Scientist: How does a nanobody grip a patch of aromatic side chains, strand backbone and polar loops, burying the rings while still giving the polar groups partners? The target is a GIY-YIG nuclease family protein from Xanthocytophaga flavus.

Target sequence: MYYYVYITTNPTKTTLYTGVTNDLARRMAEHRENRGNPGSFTGKYHCYKLLYYETFQNINDAISREKEIKLMKHDQKIALIQNQNPRMGFLWF

Starting nanobody, numbered sequentially along its chain: QVQLVEYGGGSVQAGGYLRLSCVASGSTFSDLFLGWYRQAPGKERELVASITNNGVLLYADSVKGRFTISRDNAKNTVYLQMNSLKPEDTAVYYCAAQDLSTDGEPYWGQGTQVTVSS

The two are predicted to dock like this:
């Protein structure tokens, strides 16, 4: 079983969302379907554009990493993303 | 402009295996975010597997443990090793590449047919 820690953003790249899932493709489709829905952070702030992800085989490692990333300041998250994705391009899938 | 050519499609019996490859040209391969997608008749194209320029993997839940994506930057090639094939894996498989040095939509190959008979 694979687990993914990921970072999404809104189309203008001003707000970041960090999440964890065992099915990143389904989760991104769910975010896109839920855009504009005020009942969730990603719906309210339109954070459905994928910028970055990491893969884990152990759920506890993924949860620990998610918490670590959530504690990062905005600039630290940007630096993390740019190490894999220097232009901050939206990853397609 | 990236050009992608898929190889390795064909017909196999359930439980069999195939190896797909995709050769890329027209960009720096090491900057590419690469993936395999598939589309069965009457269905939407779906992600099968992807690999970032730094080697971070992603698999659709339906193929985890059976399929392996890999890349060989020296050969400008991305692979999909497909084991324990099932009839529901029957689809046209597409190679896709996104140049992470730009902010564009992915480039697509022509597709290769995979048919798994029971």
């Amino acid at each position: 079983m694979y687990y993914y820690v990921y970072i999404t953003t809104n189309p203008t790249k001003t707000t970041l969302y960090t999440g964890v899932t065992n099915d990143l493709a389904r989760r991104m489709a769910e975010h896109r379907e839920n855009r504009g829905n005020p009942g969730s952070f990603t719906g309210k702030y339109h954070c459905y554009k994928l910028l970055y992800y990491e893969t884990f085989q152990n759920i506890n490692d993924a949860i620990s990493r998610e918490k670590e990333i959530k504690l990062m300041k905005h600039d630290q998250k940007i630096a993390l993303i740019q190490n894999q994705n220097p232009r901050m391009g939206f990853l397609w899938f | 402009q990236v050009q992608l050519v898929e190889y390795g499609g064909g017909s196999v019996q359930a439980g069999g295996y195939l190896r797909l490859s995709c050769v890329a040209s027209g960009s720096t391969f090491s900057d590419l975010f690469l993936g395999w997608y598939r589309q069965a008749p009457g269905k939407e194209r779906e992600l099968v597997a992807s690999i970032t320029n730094n080697g971070v993997l992603l698999y659709a839940d339906s193929v985890k443990g059976r399929f392996t994506i890999s890349r060989d930057n020296a050969k400008n090639t991305v692979y999909l090793q497909m084991n324990s094939l099932k009839p529901e894996d029957t689809a046209v498989y597409y190679c896709a590449a996104q140049d992470l040095s730009t902010d564009g939509e992915p480039y697509w190959g022509q597709g290769t047919q995979v048919t798994v008979s029971s």

Colleague: Every structure and outcome here is predicted, and none is measured. In the starting model, the binder's CDR2 lies against the target's strand residues Y4 and Y53 to T55, while CDR3 and the framework gather around the target's W92. This design is our first template, the best so far against which a mutant is compared.

Scientist: What happens with F33Q/L57A/P106D?

Colleague: It underperforms in silico. In the template, F33 in CDR1 rests on the target's Y53 and L91, L57 in CDR2 bonds through its backbone to the target's T55, and P106 in CDR3 lies against the target's W92. The mutant has no reliable placement, so its contacts are unknown and no single swap can be blamed.

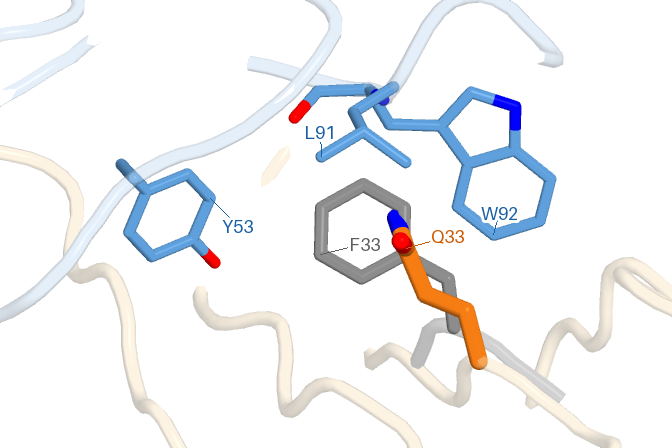
F33Q beside target Y53, L91 and W92, with the old side chain gray, the new one orange and target residues blue. These views use one predicted model apiece and draw its polar contacts as dashes; the discussion ignores those that don't recur across predictions.

Scientist: And P106I alone?

Colleague: Predicted binding is weaker, with no trustworthy pose. Isoleucine is nonpolar like proline, but its branched side chain may fit poorly beside the target's W92.

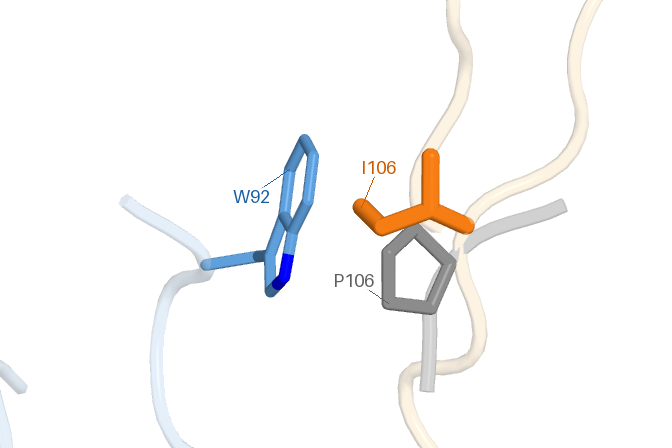
P106I next to target W92.

Scientist: What about P106M?

Colleague: It comes out behind in the prediction, again without a settled pose. Methionine is flexible and unbranched, so simply offering the target's W92 a larger greasy neighbour seems not to help.

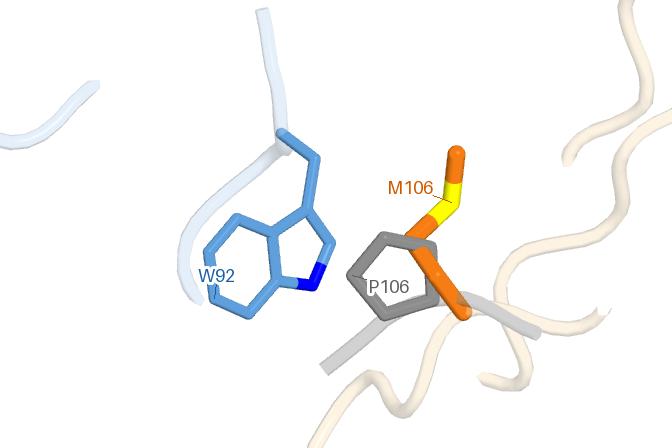
P106M with target W92.

Scientist: How does N53Q/L58K/Y59M in CDR2 fare?

Colleague: Computed binding goes down. The binder's N53 bonds to the backbone of target Q84, its L58 nestles among target Y4, L24 and Y53, and its Y59 touches target Y2 while bonding through the backbone to Y4. Lysine in that nonpolar cluster could be costly, but the mutant's placement is uncertain and the swaps are confounded.

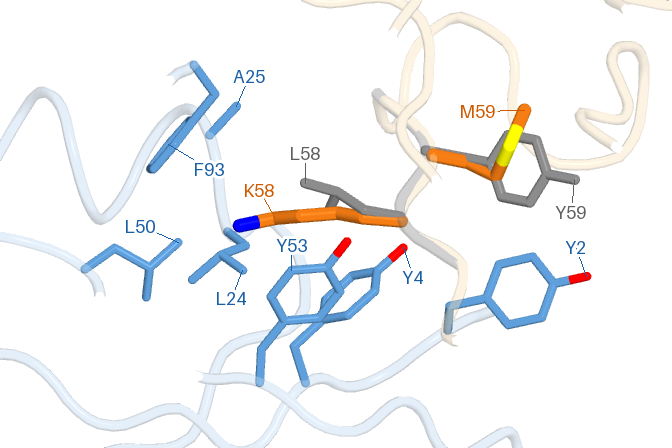
L58K/Y59M laid onto the template's pose, near target Y2, Y4, L24 and Y53.

Scientist: What does S50H/V56I do?

Colleague: It is predicted to weaken binding. In the template's CDR2, S50 hydrogen-bonds to the target's Y53, and V56 sits against that tyrosine and E54. Both swaps add bulk, so crowding is plausible, though no dependable pose shows it.

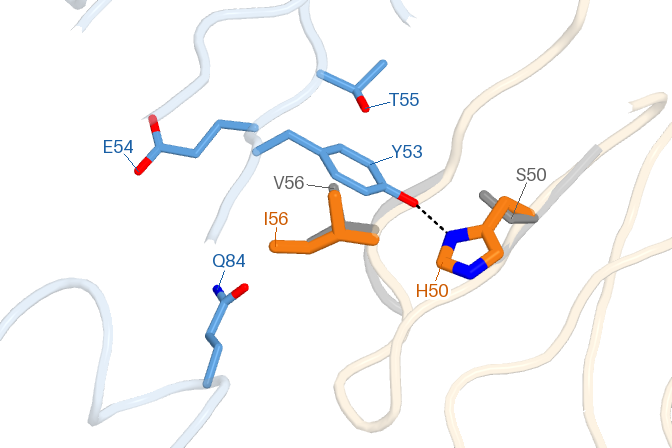
S50H/V56I around target Y53, E54, T55 and Q84.

Scientist: And F33Y/I51Y/L100T?

Colleague: This mutant underperforms in silico, and its docking is unresolved. Besides adding a hydroxyl to the binder's F33, it alters CDR2's I51, which only grazes target Y53, and CDR3's L100, which brushes target Q84, N85, R87 and L91. Those contacts don't explain the result.

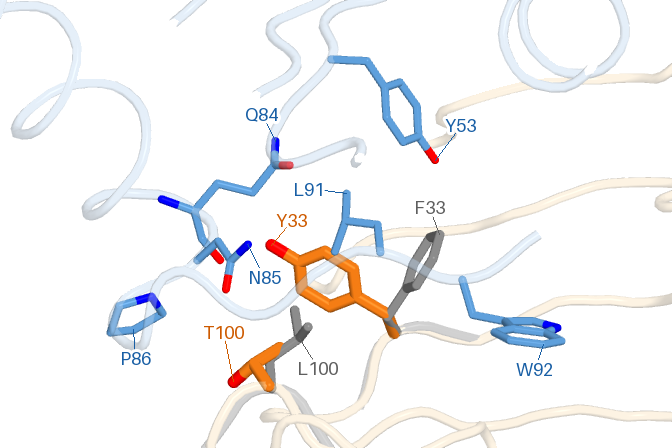
F33Y/L100T overlaid on the template's pose, with target Y53, Q84, N85, L91 and W92.

Scientist: What about S50I by itself?

Colleague: Predicted binding is weaker, with no firm placement. Isoleucine cannot make serine's hydrogen bond to the target's Y53, and like histidine it is larger. I infer that this position suits a small polar side chain.

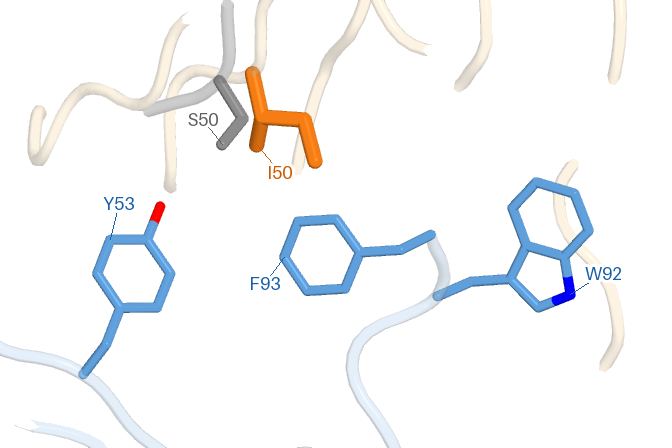
S50I among target Y53, W92 and F93.

Scientist: How about L100Q/D103L/P106G, all in CDR3?

Colleague: Computed binding goes down, and the pose is uncertain. The binder's L100 has only glancing contacts, as does its D103, near target K13, G89 and F90. Glycine gives up proline's packing on the target's W92 and may loosen the loop, but the effects can't be separated.

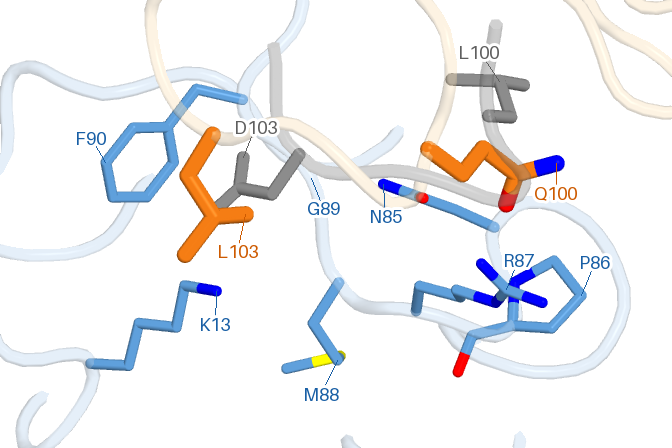
L100Q/D103L near target K13, N85, R87, G89 and F90.

Scientist: What comes of F33V/L58Y/Q98I?

Colleague: It falls behind in the prediction, with no credible pose. The template's Q98, in CDR3, hydrogen-bonds to the backbone of target F90 and W92, which isoleucine's side chain cannot do. The mutant also removes the ring at binder position 33 and puts one into the nonpolar cluster around 58. Any of these could matter.

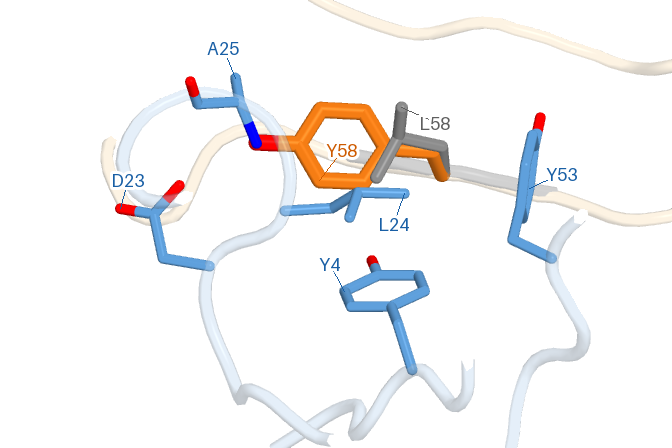
L58Y superposed on the template's pose, beside target Y4, L24 and Y53.

Scientist: And V56N/L57T/P106D?

Colleague: That combination is predicted to weaken binding. It puts polar groups where the binder has nonpolar ones, by the target's Y53 to T55 strand and by W92. Without a reliable pose, I can't tell whether any finds a partner.

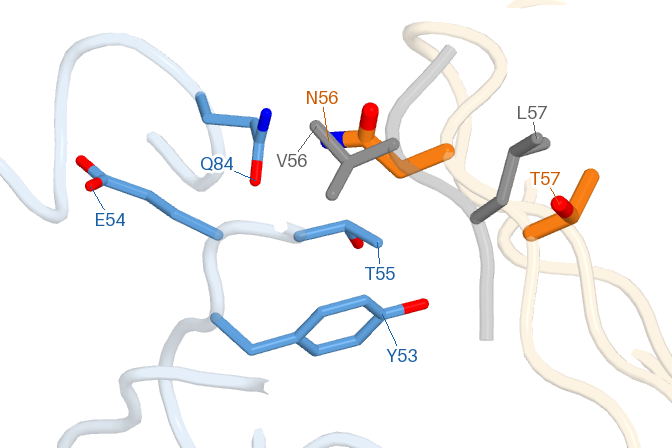
V56N/L57T alongside target Y53, E54, T55 and Q84.

Scientist: What does F33L/V56Y/L58W give?

Colleague: Computed binding stays about level, so the template is unchanged. The binder's L33 keeps target L91 but loses Y53. Its Y56 extends valine's contacts to target T55, and its W58 extends leucine's to target A25 and F93. In CDR3, Q98 now packs against target W92, and L100 pairs backbones with target R87. However, the binder's Y59 and K64 lose hydrogen bonds to target Y4 and N22, and its W108 leaves W92. Gains and losses appear to cancel.

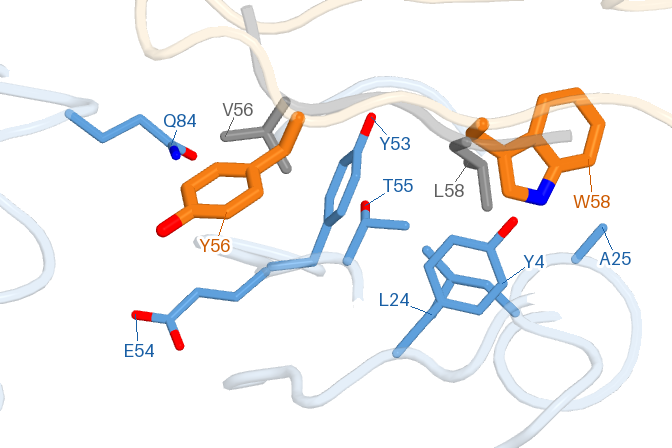
V56Y/L58W with target Y4, L24, A25, Y53, E54 and T55.

Scientist: What about F33Y/V56N?

Colleague: It outperforms the template in silico by a wide margin and replaces it. The binder's Y33 keeps phenylalanine's packing on target Y53 and L91, and adds both packing on W92 and a hydrogen bond to its backbone. The binder's N56 still lies against target Y53 and E54, but now bonds to the backbone of Y53 and T55, and to Y53 through its own backbone. The binder's L100 also settles onto target L91.

Both swaps seem to satisfy polar backbone groups without sacrificing packing, though neither is tested alone. Each also appears in an earlier losing mutant, so a combination's outcome says little about its parts.

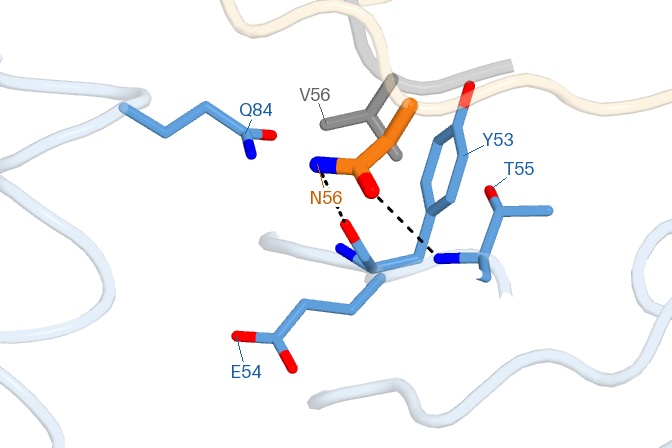
V56N against target Y53, E54, T55 and Q84.

Scientist: How does N54L do on that template?

Colleague: Predicted binding is stronger, and the swap is carried forward. This CDR2 position packs against the target's Q84 before and after, and the binder's N56 gains a hydrogen bond to that glutamine. Leucine may cover the glutamine's methylene groups better while leaving its amide available.

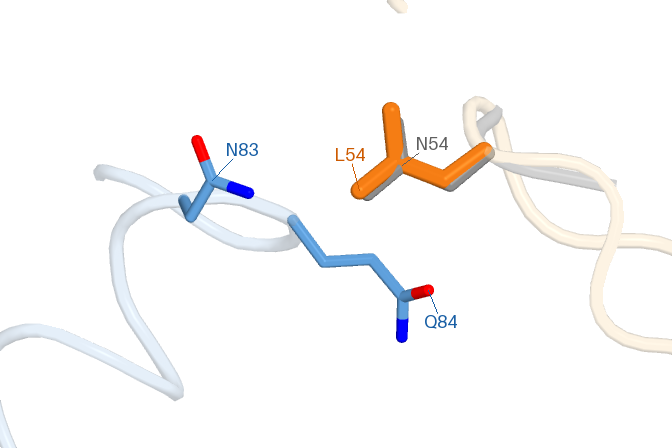
N54L beside target N83 and Q84.

Scientist: And L57P/Q98K/P106D?

Colleague: It comes out ahead in the prediction and becomes the template. The binder's P57 keeps the backbone hydrogen bond to target T55 and adds packing there. Its K98 trades glutamine's backbone bonds for packing on target W92, and its D106 hydrogen-bonds to that tryptophan, presumably at the indole NH, which isoleucine or methionine would serve poorly.

The binder's A96 also meets target W92, and its D103 forms a salt bridge with target R87. In exchange, binder N53 stops packing on target Q84, and binder N56 loses its bonds to Q84 and the Y53 backbone. The credit belongs to the set, especially as P106D also features in losing mutants.

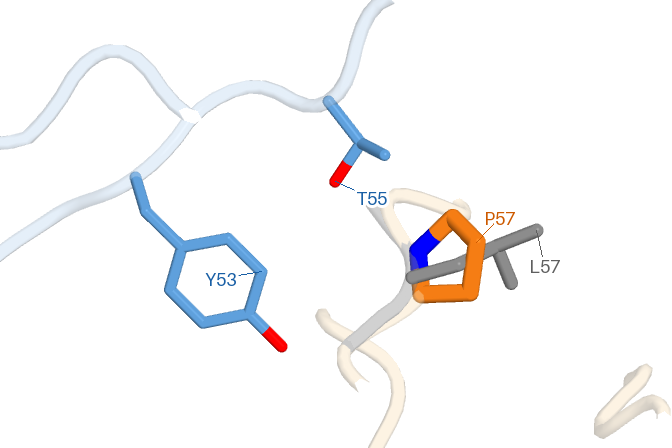
L57P next to target Y53 and T55.

Scientist: What happens with G35F/L100S/D106F?

Colleague: Computed binding drops sharply, and no convincing pose emerges. CDR1's G35 just skims the target's W92, so phenylalanine may lack room, and F106 cannot keep aspartate's hydrogen bond to that residue. The template's L100 now lies on target N85 and pairs backbones with R87, and serine offers less packing surface. Which change matters most is unclear.

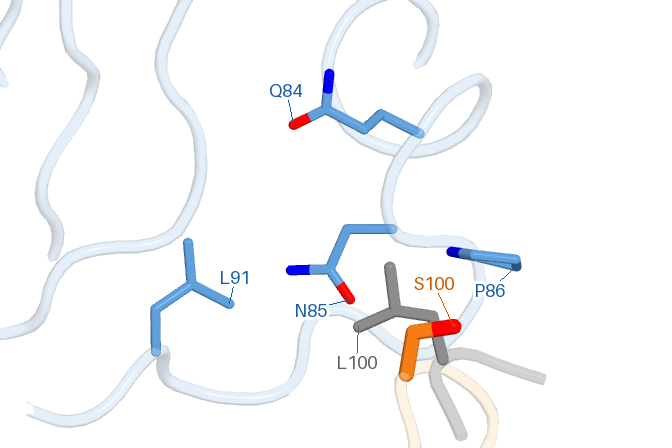
L100S near target Q84, N85, P86 and L91.

Scientist: How about Y33R/A96L/L100F?

Colleague: It underperforms badly in silico, with its placement unresolved. Arginine puts a charge where the binder's Y33 lies among target Y53, L91 and W92. The CDR3 swaps add bulk against target W92 and N85. Lost ring packing and crowding are both plausible causes.

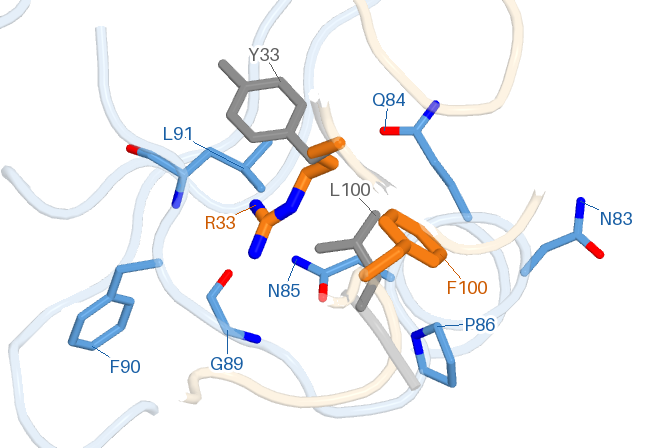
Y33R/L100F laid onto the template's pose, near target Q84, N85, F90 and L91.

Scientist: And Y33V/K98F?

Colleague: Predicted binding is much weaker, with no reliable pose. Valine has neither the ring nor the hydroxyl that the binder's Y33 presents to target W92, and a rigid phenyl may fit against that tryptophan less easily than lysine's flexible chain. Neither swap is isolated.

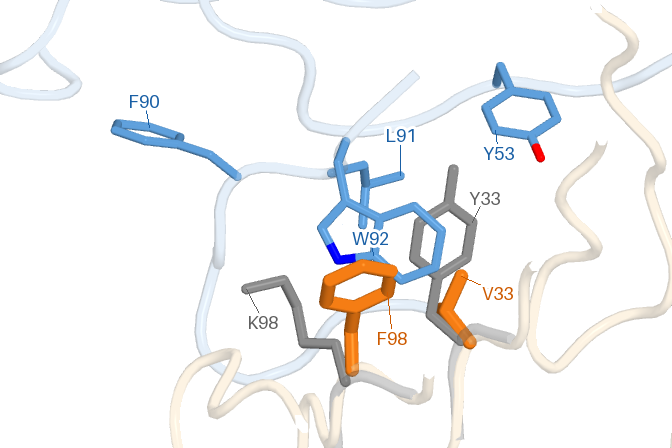
Y33V/K98F overlaid on the template's pose, with target Y53, F90, L91 and W92.

Scientist: Which design is best overall?

Colleague: The one carrying F33Y/N54L/V56N/L57P/Q98K/P106D. It comes out far ahead of the start in the prediction, and its interface is modelled with confidence.

Final sequence: QVQLVEYGGGSVQAGGYLRLSCVASGSTFSDLYLGWYRQAPGKERELVASITNLGNPLYADSVKGRFTISRDNAKNTVYLQMNSLKPEDTAVYYCAAKDLSTDGEDYWGQGTQVTVSS

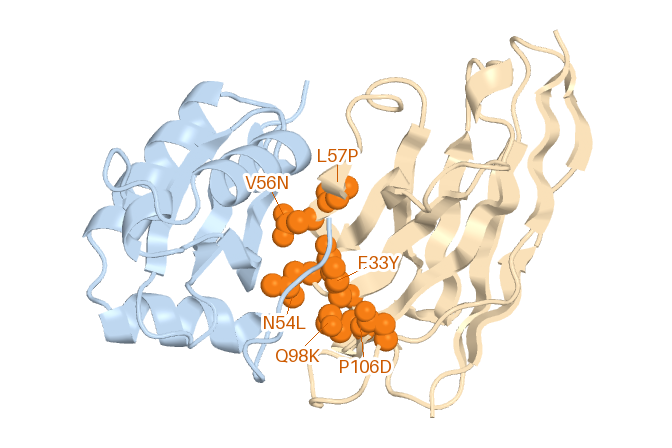
The final complex, with the target pale blue, the binder pale orange and side chains that differ from the start as orange spheres.

Scientist: So what does this target want from a binder?

Colleague: The predictions favor enclosing the target's W92 and Y53 with packing and well-placed hydrogen bonds. The binder's Y33 bridges both, and a small polar S50 bonds to Y53. Around W92, the best design sets framework Y37 and L47, a compact A96, a flexible K98 and a hydrogen-bond acceptor, D106.

In the binder's CDR2, they favor an amide at 56 and proline at 57 along the target's strand, leucine at 54 against target Q84, and a hydrophobic side chain at 58 among target Y4, L24 and Y53. In CDR3, L100 and the acidic D103 engage target R87.

They disfavor bulk at binder position 50 and larger greasy residues at 106. Less certainly, since those swaps come in combinations, they argue against losing the tyrosine at 33 or crowding the target's W92 from positions 35 and 96.